# Fitting an antibody Fv to an aromatic and acidic face of a nucleotidyltransferase

This site on a bacterial nucleotidyltransferase poses a problem of mixed chemistry. A helix displays aromatic side chains, while carboxylates and exposed backbone lie close by. Covering the rings removes nonpolar surface from water, but it can also strip water from polar neighbors that then need new partners.

Target sequence: MKLTLQDVVRVVKDNETEIRKFGVQEVYIFGSVARGDSTSSSDVDIFVEFGPSGCDFFTLYDLEKFLEQKLQTRVDVGTKRALHPLLKDKIMREAVRVA

Starting Fv: VH: EVQLQESGPSLVKPSQTLSLTCSVTGDSSTGRYWSWIRKFPGNKLEYMGYIFSFGVTYYHPSLKSRISITRDTSKNQYYLQLNSVTTEDTATYYCASDNARVWGAGTTVTVSS VL: DIVLTQSPATLSVTPGDSVSLSCRASQSVGNRLHWYQQKSHESPRLLIKYASTLLSGIPSRFSGSGSGTDFTLSINSVETEDFGMYFCQQSYGTPYTFGGGTKLEIK

Predicted structure:
Amino acid sequence: MKLTLQDVVRVVKDNETEIRKFGVQEVYIFGSVARGDSTSSSDVDIFVEFGPSGCDFFTLYDLEKFLEQKLQTRVDVGTKRALHPLLKDKIMREAVRVA
Amino acid sequence: EVQLQESGPSLVKPSQTLSLTCSVTGDSSTGRYWSWIRKFPGNKLEYMGYIFSFGVTYYHPSLKSRISITRDTSKNQYYLQLNSVTTEDTATYYCASDNARVWGAGTTVTVSS
Amino acid sequence: DIVLTQSPATLSVTPGDSVSLSCRASQSVGNRLHWYQQKSHESPRLLIKYASTLLSGIPSRFSGSGSGTDFTLSINSVETEDFGMYFCQQSYGTPYTFGGGTKLEIK
């Protein structure tokens, strides 16, 4: 049940067409999976950028549930603006762009 | 199955702070997306604000100066604080989860002298 | 704020009738329009998301249509359990807003 960065990258790329249908343009992995120190109980931390049509709170929820189904684990999806200001620089440094 | 229960005072005096708690039981996968919605006398609904991924909040602009939505994930509780209430804040207050798919039972709060 | 205008305010029908409830937005909301039902003494529940996507567990007699500014909730052959309030809600612009509601009542 432990997911590696390579596992998450593979799943995102395999589902890129469906992910883009949510209006997503860019996908980033961060947190413990990106650092390589995840456990079987770790959430997969993802932030995304949306295109000009934007997003709403409802779209973010649906995307999160879609990714949880594909990865079979808890996923926390947010936008770049949703990153905590005090941690934003650290998160941006460790983030891995997948798509 | 997720269940939501609002708790707090049923009567608050004008100028005081209204504090409500939403307690959550059931599937923890619903713990990131929380809304507070209120229904005024006369059936008008207002989306007050929400808290979601990474703890980010959004507040209705008319409430922004006096509303706070917070959470305590260790207790599975979500909080609404509304400062400086007036009689116009009299309403039934709901917490909601999962993109407003799941609503609590609601708690009626009257603001009166 | 995006204003949602629901009509009619009250709709009186006999069980078995088919009905349509209207929601009109003051500006385009794309498909980001959702429908809720609230029966007496109950909490609201979401029926339809994104104009036309019926939630799991909601009877198929409910359907939604429309995009942009004009939206319709349809109930084919109203049942006695369907009476109550119906609200539309948009998630296109902040703040999110609700319509004033349509009361569906027995004739």

Antibody residues carry H: for the heavy chain or L: for the light chain, and residues without a prefix belong to the target. Numbering runs sequentially along each chain and follows no antibody scheme. Every structure here is a model, and each effect on binding comes from a computed interface score rather than a measurement. Each mutant is built on and compared with the reference, the best design so far, which is initially the starting Fv.

## The CDR-H2 tip and the CDR-H1 edge

The first mutant combines H:Phe54 to Val, H:Asp98 to Trp and L:Arg32 to Ser, and is predicted to destabilize the complex greatly. In the reference, H:Phe54 lies against Phe30, Asp76, Gly78, Ala82 and Leu83, H:Asp98 meets Tyr61, and L:Arg32 hydrogen-bonds to the backbone of Ser53 and Gly54. The mutant cannot be placed reliably on the target, and the loss cannot be assigned to one mutation.

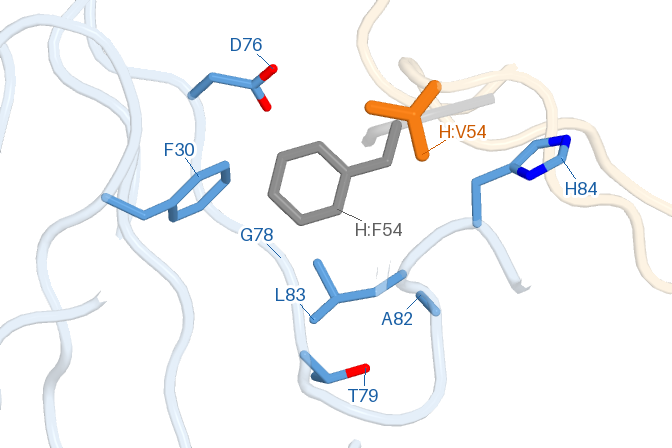
H:Phe54 to Val near Phe30, Asp76, Ala82 and Leu83, with the old side chain gray, the new one orange and target residues blue. Each close-up shows one of several predicted models, with close polar atoms joined by dashes; the text counts only contacts that most of the models share.

H:Phe54 to Asn, made alone, is far inferior by the score. No dependable binding geometry emerges. A small polar amide probably cannot replace the broad ring that covers Phe30, Ala82 and Leu83, and it would be costly to bury among them.

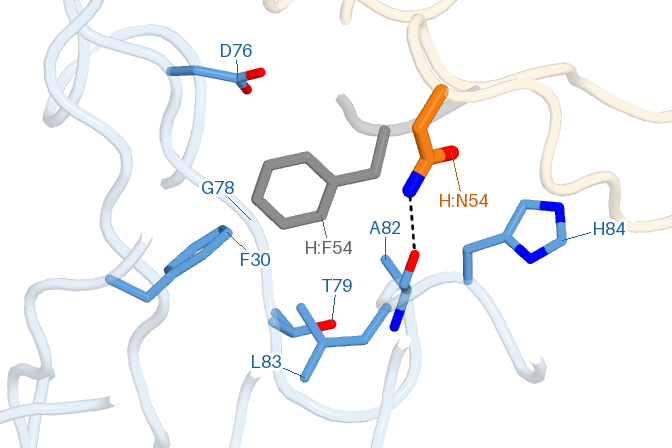
H:Phe54 to Asn beside Phe30, Gly78, Ala82 and Leu83.

H:Ser29 to Thr is predicted to destabilize the complex strongly. The serine hydrogen-bonds to Lys65 through its backbone, which threonine could also do, yet the mutant's placement is uncertain. The contacts do not explain so large an effect from an added methyl group.

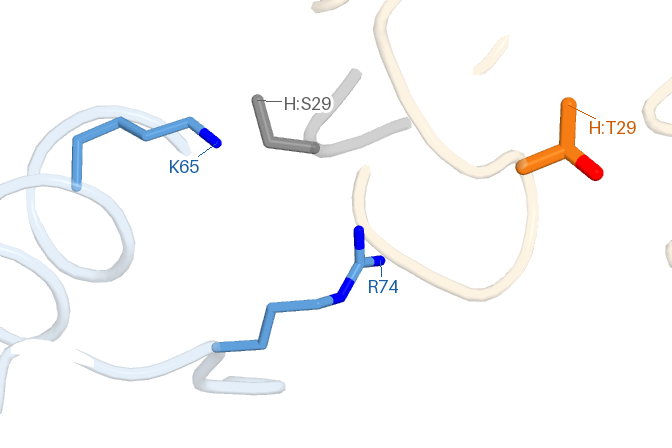
H:Ser29 to Thr, overlaid on the reference pose, with Lys65 and Arg74.

## CDR-H3 and its neighbors around the aromatic helix

H:Ala100 to Asn is predicted to stabilize the complex, and this mutant becomes the reference. Alanine has no persistent target contact, whereas the longer asparagine just reaches Phe58. Elsewhere, H:Ser53 loses its hydrogen bond to Asp76. Extra coverage of Phe58 may help, but such a light touch does not fully account for the gain.

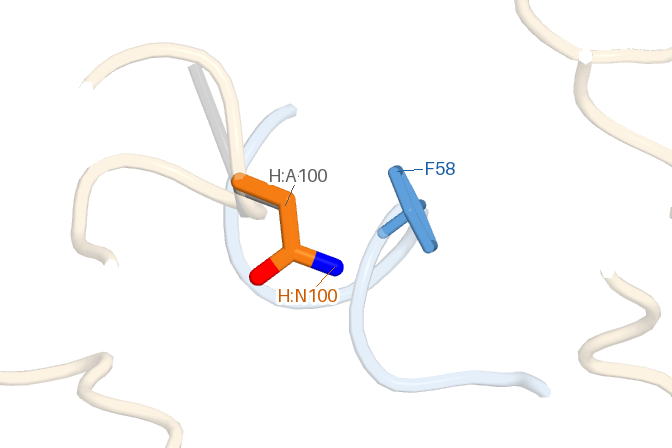
H:Ala100 to Asn next to Phe58.

Together, H:Ser53 to Val, H:Asn99 to Trp and L:Arg32 to Tyr are far inferior by the score. In the reference, H:Ser53 hydrogen-bonds to the Val77 backbone, H:Asn99 sits against Phe58 and Tyr61, and L:Arg32 holds the loop at Ser53 and Gly54. Valine lacks a hydroxyl and tryptophan may crowd the helix, but without a trustworthy model these explanations remain conjecture.

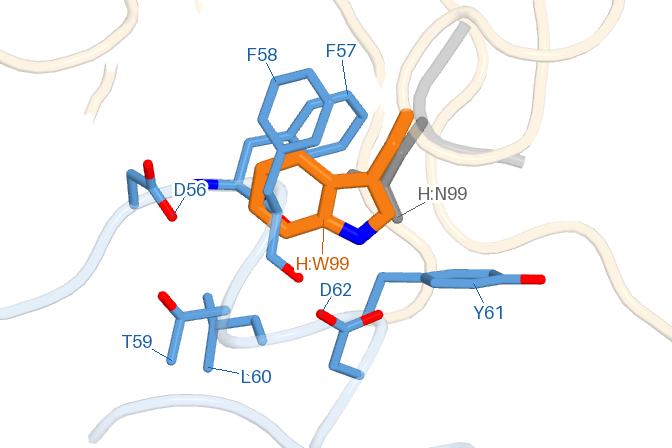
H:Asn99 to Trp, overlaid on the reference pose, near Phe57, Phe58 and Tyr61.

A large predicted destabilization follows H:Ser53 to Ile, H:Asp98 to Ser and L:Tyr50 to Asp. The isoleucine rests on Asp76 without the bond to Val77, and the new serine only grazes Tyr61. L:Tyr50 covers Phe58 and hydrogen-bonds to Asp56 and Thr59, whereas its replacement puts a negative charge near Asp56 and Asp62. Repulsion is a plausible contributor, although H:Arg32 also loses its salt bridges to Asp43 and Asp76.

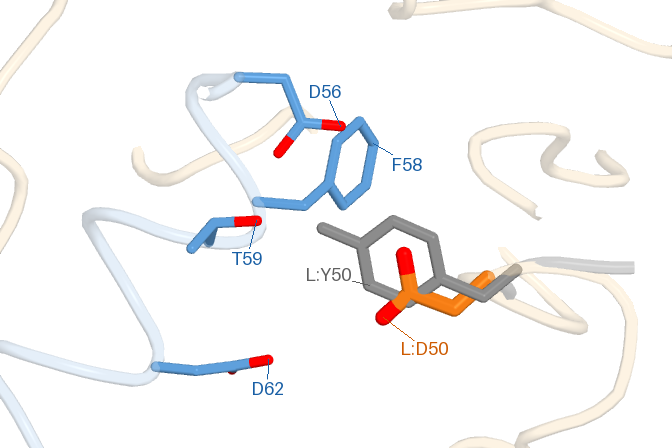
L:Tyr50 to Asp among Asp56, Phe58, Thr59 and Asp62.

## CDR-H1 and CDR-L1 on the polar flanks

H:Arg32 to Lys leaves the score essentially unchanged and is not carried forward. Arginine forms salt bridges with Asp43 and Asp76, while lysine pairs with Glu64, Glu68 and Asp76 and hydrogen-bonds to the Val75 backbone. Both sit near the like charge of Arg74. This acidic patch appears to accept either cation by offering different partners.

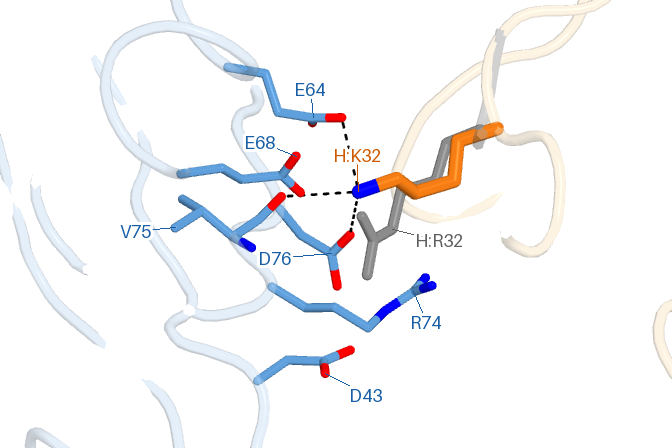
H:Arg32 to Lys with Asp43, Glu64, Glu68, Arg74, Val75 and Asp76.

On the light chain, L:Arg32 to Tyr is inferior by the score. Tyrosine keeps contact with Asp56 but gives up Cys55 and the backbone hydrogen bonds to Ser53 and Gly54. Arginine's flexible reach and multiple donors probably suit this loop better than a rigid phenol does.

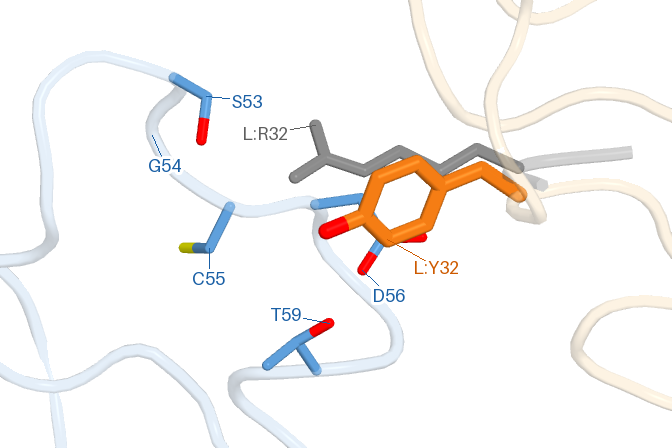
L:Arg32 to Tyr beside Ser53, Gly54, Cys55 and Asp56.

H:Thr30 to Ser is predicted to be about neutral, so the reference keeps threonine. Contact with Arg74 gives way to a faint touch on Lys65, suggesting that the threonine methyl contributes little.

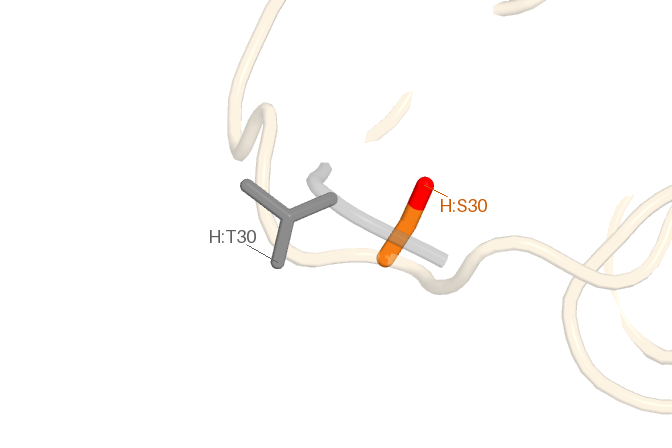
H:Thr30 to Ser, with the reference binder overlaid on the new pose and no target residue close enough to draw.

The mutant with H:Arg32 to Asp, H:Tyr33 to Phe and H:Phe54 to His is predicted to destabilize the complex severely. Its geometry is unresolved, but each mutation has a possible cost. Aspartate reverses the charge that faces Asp43 and Asp76. Phenylalanine lacks the hydroxyl of H:Tyr33, a residue that hydrogen-bonds to Glu64 and the Val77 backbone. Histidine offers a smaller, more polar ring to the Phe30 patch.

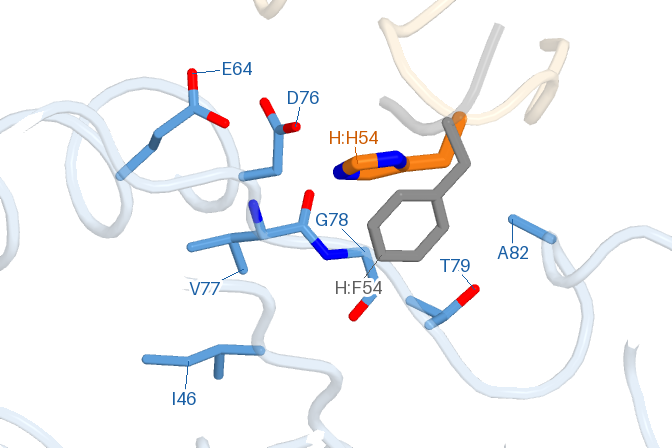
H:Phe54 to His with Ile46, Asp76, Val77, Gly78 and Ala82.

## CDR-L3 and the heavy loops around Phe57 and Phe58

L:Tyr96 to Arg is far inferior by the score. Tyrosine both leans against Phe57 and hydrogen-bonds to its backbone, and the arginine mutant finds no convincing pose. Arginine can donate hydrogen bonds, but a flexible charged group is probably a poor substitute for a ring beside Phe57.

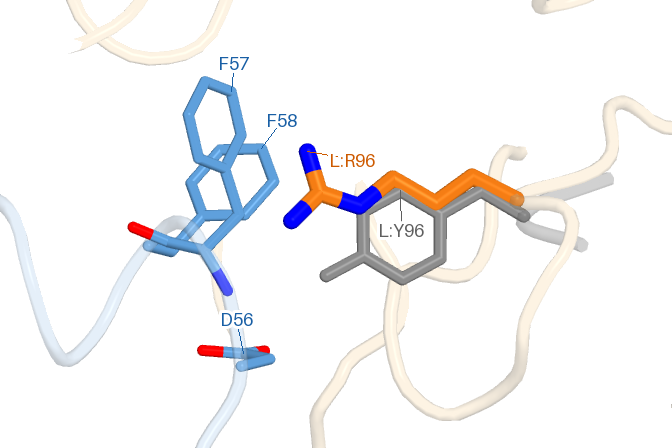
L:Tyr96 to Arg, overlaid on the reference pose, with Asp56, Phe57 and Phe58.

Combining H:Ser53 to Asn, L:His34 to Phe and L:Ser91 to Asn is predicted to destabilize the complex greatly. In the reference, H:Ser53 bonds to the Val77 backbone, L:Ser91 bonds to Asp56, and both light-chain residues touch Phe58. Every replacement is larger, so crowding is possible, though the model is too uncertain to show it.

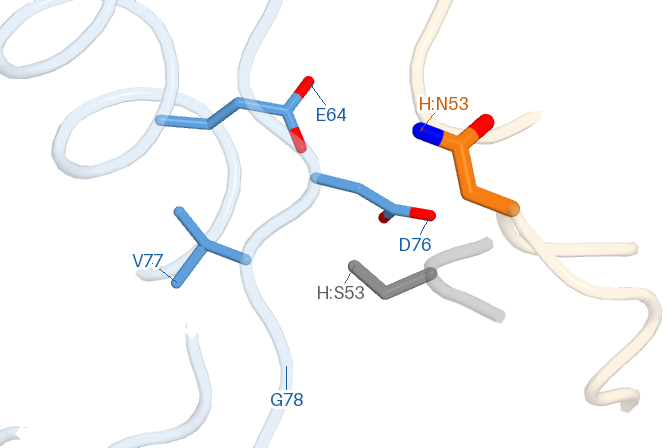
H:Ser53 to Asn, overlaid on the reference pose, near Glu64, Asp76, Val77 and Gly78.

Combining H:Arg32 to Lys, H:Val56 to Thr and H:Asn99 to Ala is far superior by the score, and all three mutations join H:Asn100 in the reference. The lysine pairs with Glu64, hydrogen-bonds to the Val75 backbone and lies along Asp76. Threonine, similar to valine in shape, keeps the contact with Ala82 and adds a hydrogen bond to its backbone. Alanine retains Phe58 and Tyr61 and also meets Phe57, while L:Gln89 gains contact with Phe58.

A small nonpolar residue at H:99 may let the aromatic helix settle closer. Since lysine alone is neutral, the gain probably arises from the other mutations or from the combination, and their shares cannot be separated.

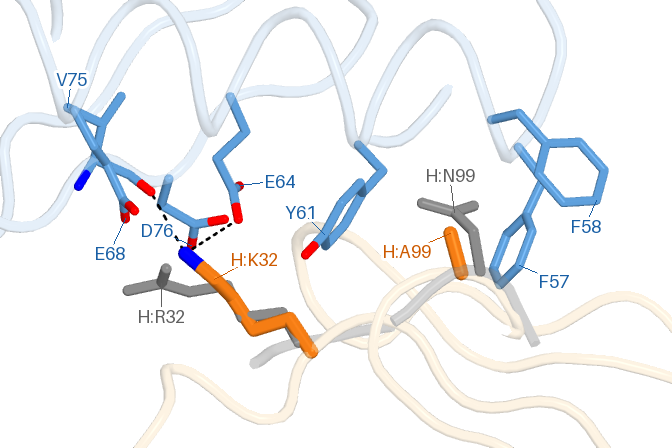
H:Arg32 to Lys and H:Asn99 to Ala with Phe57, Phe58, Tyr61, Glu64, Val75 and Asp76.

Against this reference, H:Trp34 to Phe, H:Asn100 to Glu and L:Tyr96 to Phe are predicted to destabilize the complex strongly. H:34 loses its marginal touch on Phe57, and the glutamate lies against Phe57 as well as Phe58. L:Phe96 contacts Asp56 and Phe57 but cannot make tyrosine's backbone hydrogen bond. That missing bond, a charge beside the rings, or altered support from H:34 could each contribute.

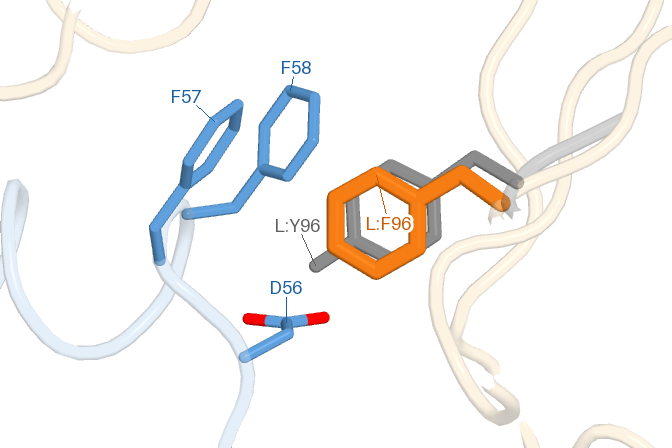
L:Tyr96 to Phe beside Asp56, Phe57 and Phe58.

## The heavy-chain tyrosines and CDR-L1

H:Thr30 to Ser, H:Tyr33 to Phe and L:Arg32 to Lys give a mutant that is far inferior by the score. H:Tyr33 spans Phe57, Leu60, Tyr61 and Glu64, but phenylalanine keeps only Phe57. L:Lys32 loses the loop's backbone bonds and merely brushes Asp56, and H:Phe54 slips off Ala82 and Leu83. The H:30 mutation is neutral alone in an earlier reference and its contacts remain faint, making the other two likelier causes.

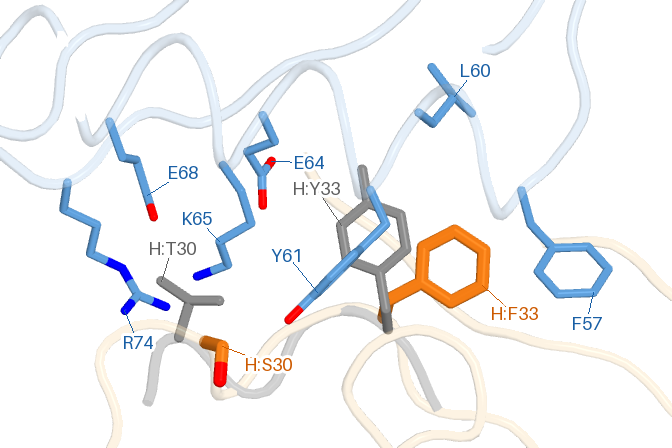
H:Tyr33 to Phe and H:Thr30 to Ser with Phe57, Leu60, Tyr61, Glu64, Lys65 and Arg74.

With H:Tyr33 to Phe, H:Tyr50 to Ser and L:Arg32 to Thr, the predicted destabilization is again large. H:Phe33 touches Phe57, Phe58 and Tyr61 but leaves Leu60 and Glu64. Serine gives up the contact of H:Tyr50 with Phe57, and threonine makes no bonds to Ser53 or Gly54. H:Ser53 also loses its bond to Val77, so the cost may be spread across the interface.

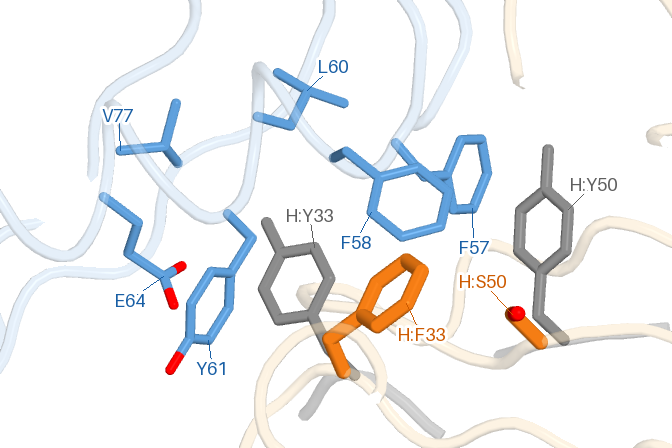
H:Tyr33 to Phe and H:Tyr50 to Ser near Phe57, Leu60, Tyr61, Glu64 and Val77.

The set H:Tyr50 to Trp, L:Arg32 to Lys and L:Ser91 to Leu is far inferior by the score. Tryptophan still meets Phe57, while lysine trades the backbone bonds for a salt bridge with Asp56. Leucine stays against Asp56 and Phe58 without serine's hydrogen bond, and L:Tyr50 loses its packing against both. The new salt bridge apparently does not make up for these changes.

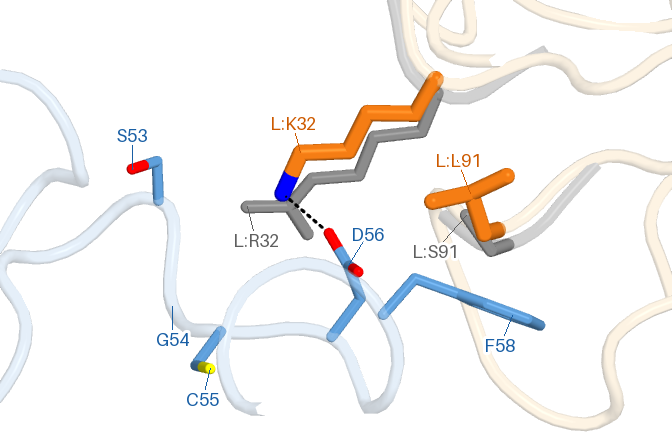
L:Arg32 to Lys and L:Ser91 to Leu with Ser53, Gly54, Asp56 and Phe58.

H:Lys32 to Gln, H:Tyr33 to His and L:Arg32 to Pro are together predicted to destabilize the complex greatly. Glutamine remains against Asp76 but loses the Glu64 salt bridge and the Val75 bond. Histidine keeps Phe57 and Tyr61 and hydrogen-bonds to Glu64, yet leaves Leu60. Proline has no donor for the target loop and hardly reaches Asp56. Losing polar contacts on both flanks plausibly contributes.

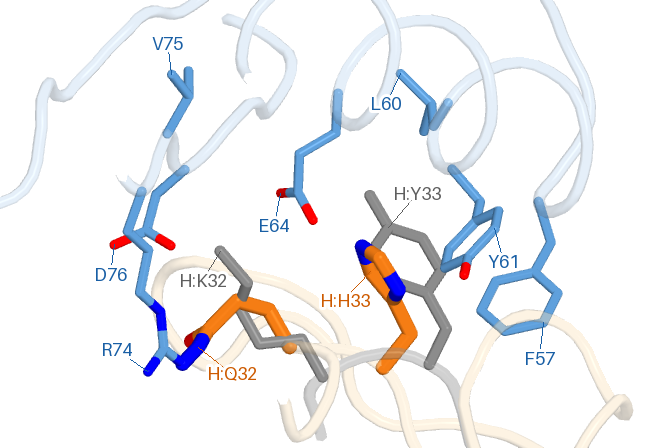
H:Tyr33 to His and H:Lys32 to Gln with Phe57, Leu60, Tyr61, Glu64, Val75 and Asp76.

## The whole interface

The best design carries H:Arg32 to Lys, H:Val56 to Thr, H:Asn99 to Ala and H:Ala100 to Asn, with the light chain unchanged. It is far superior to the starting Fv by the score, and its interface is modelled with confidence.

Final Fv: VH: EVQLQESGPSLVKPSQTLSLTCSVTGDSSTGKYWSWIRKFPGNKLEYMGYIFSFGTTYYHPSLKSRISITRDTSKNQYYLQLNSVTTEDTATYYCASDANRVWGAGTTVTVSS VL: DIVLTQSPATLSVTPGDSVSLSCRASQSVGNRLHWYQQKSHESPRLLIKYASTLLSGIPSRFSGSGSGTDFTLSINSVETEDFGMYFCQQSYGTPYTFGGGTKLEIK

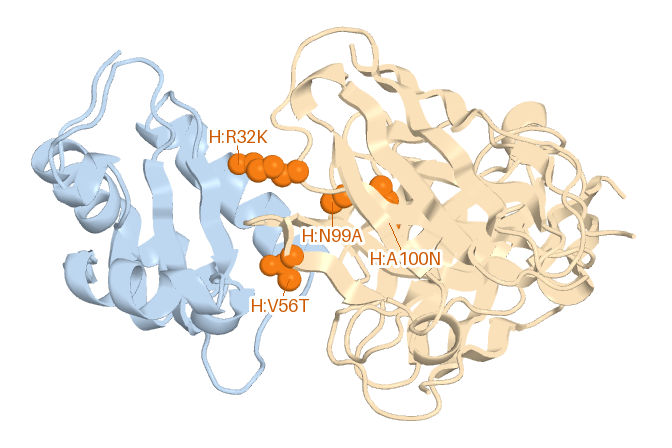
The final complex, with the target pale blue, the binder pale orange and side chains that differ from the start as orange spheres.

The predictions favor a close-fitting, largely aromatic enclosure for Phe57, Phe58, Leu60 and Tyr61. H:Tyr33, H:Tyr50, H:Phe52, L:His34, L:Tyr50 and L:Tyr96 supply the rings, alongside a small H:Ala99 and a neutral H:Asn100. The separate patch around Phe30 and Leu83 favors a large nonpolar ring at H:54.

Around this core, the models favor hydrogen bonds to exposed backbone, from arginine at L:32, serine at H:53, threonine at H:56 and tyrosine at L:96. The carboxylates are met by cations or hydroxyls: lysine or arginine at H:32 near Glu64 and Asp76, H:Arg101 and L:Lys49 at Asp62, and L:Ser91 and L:Tyr50 at Asp56.

Single mutations argue against asparagine at H:54, arginine at L:96, tyrosine at L:32 and, for unclear reasons, threonine at H:29. With less certainty, because the mutations come in groups, the predictions also disfavor new acids facing the target's carboxylates, replacement of H:Tyr33, and added bulk at H:53, H:99 or L:91.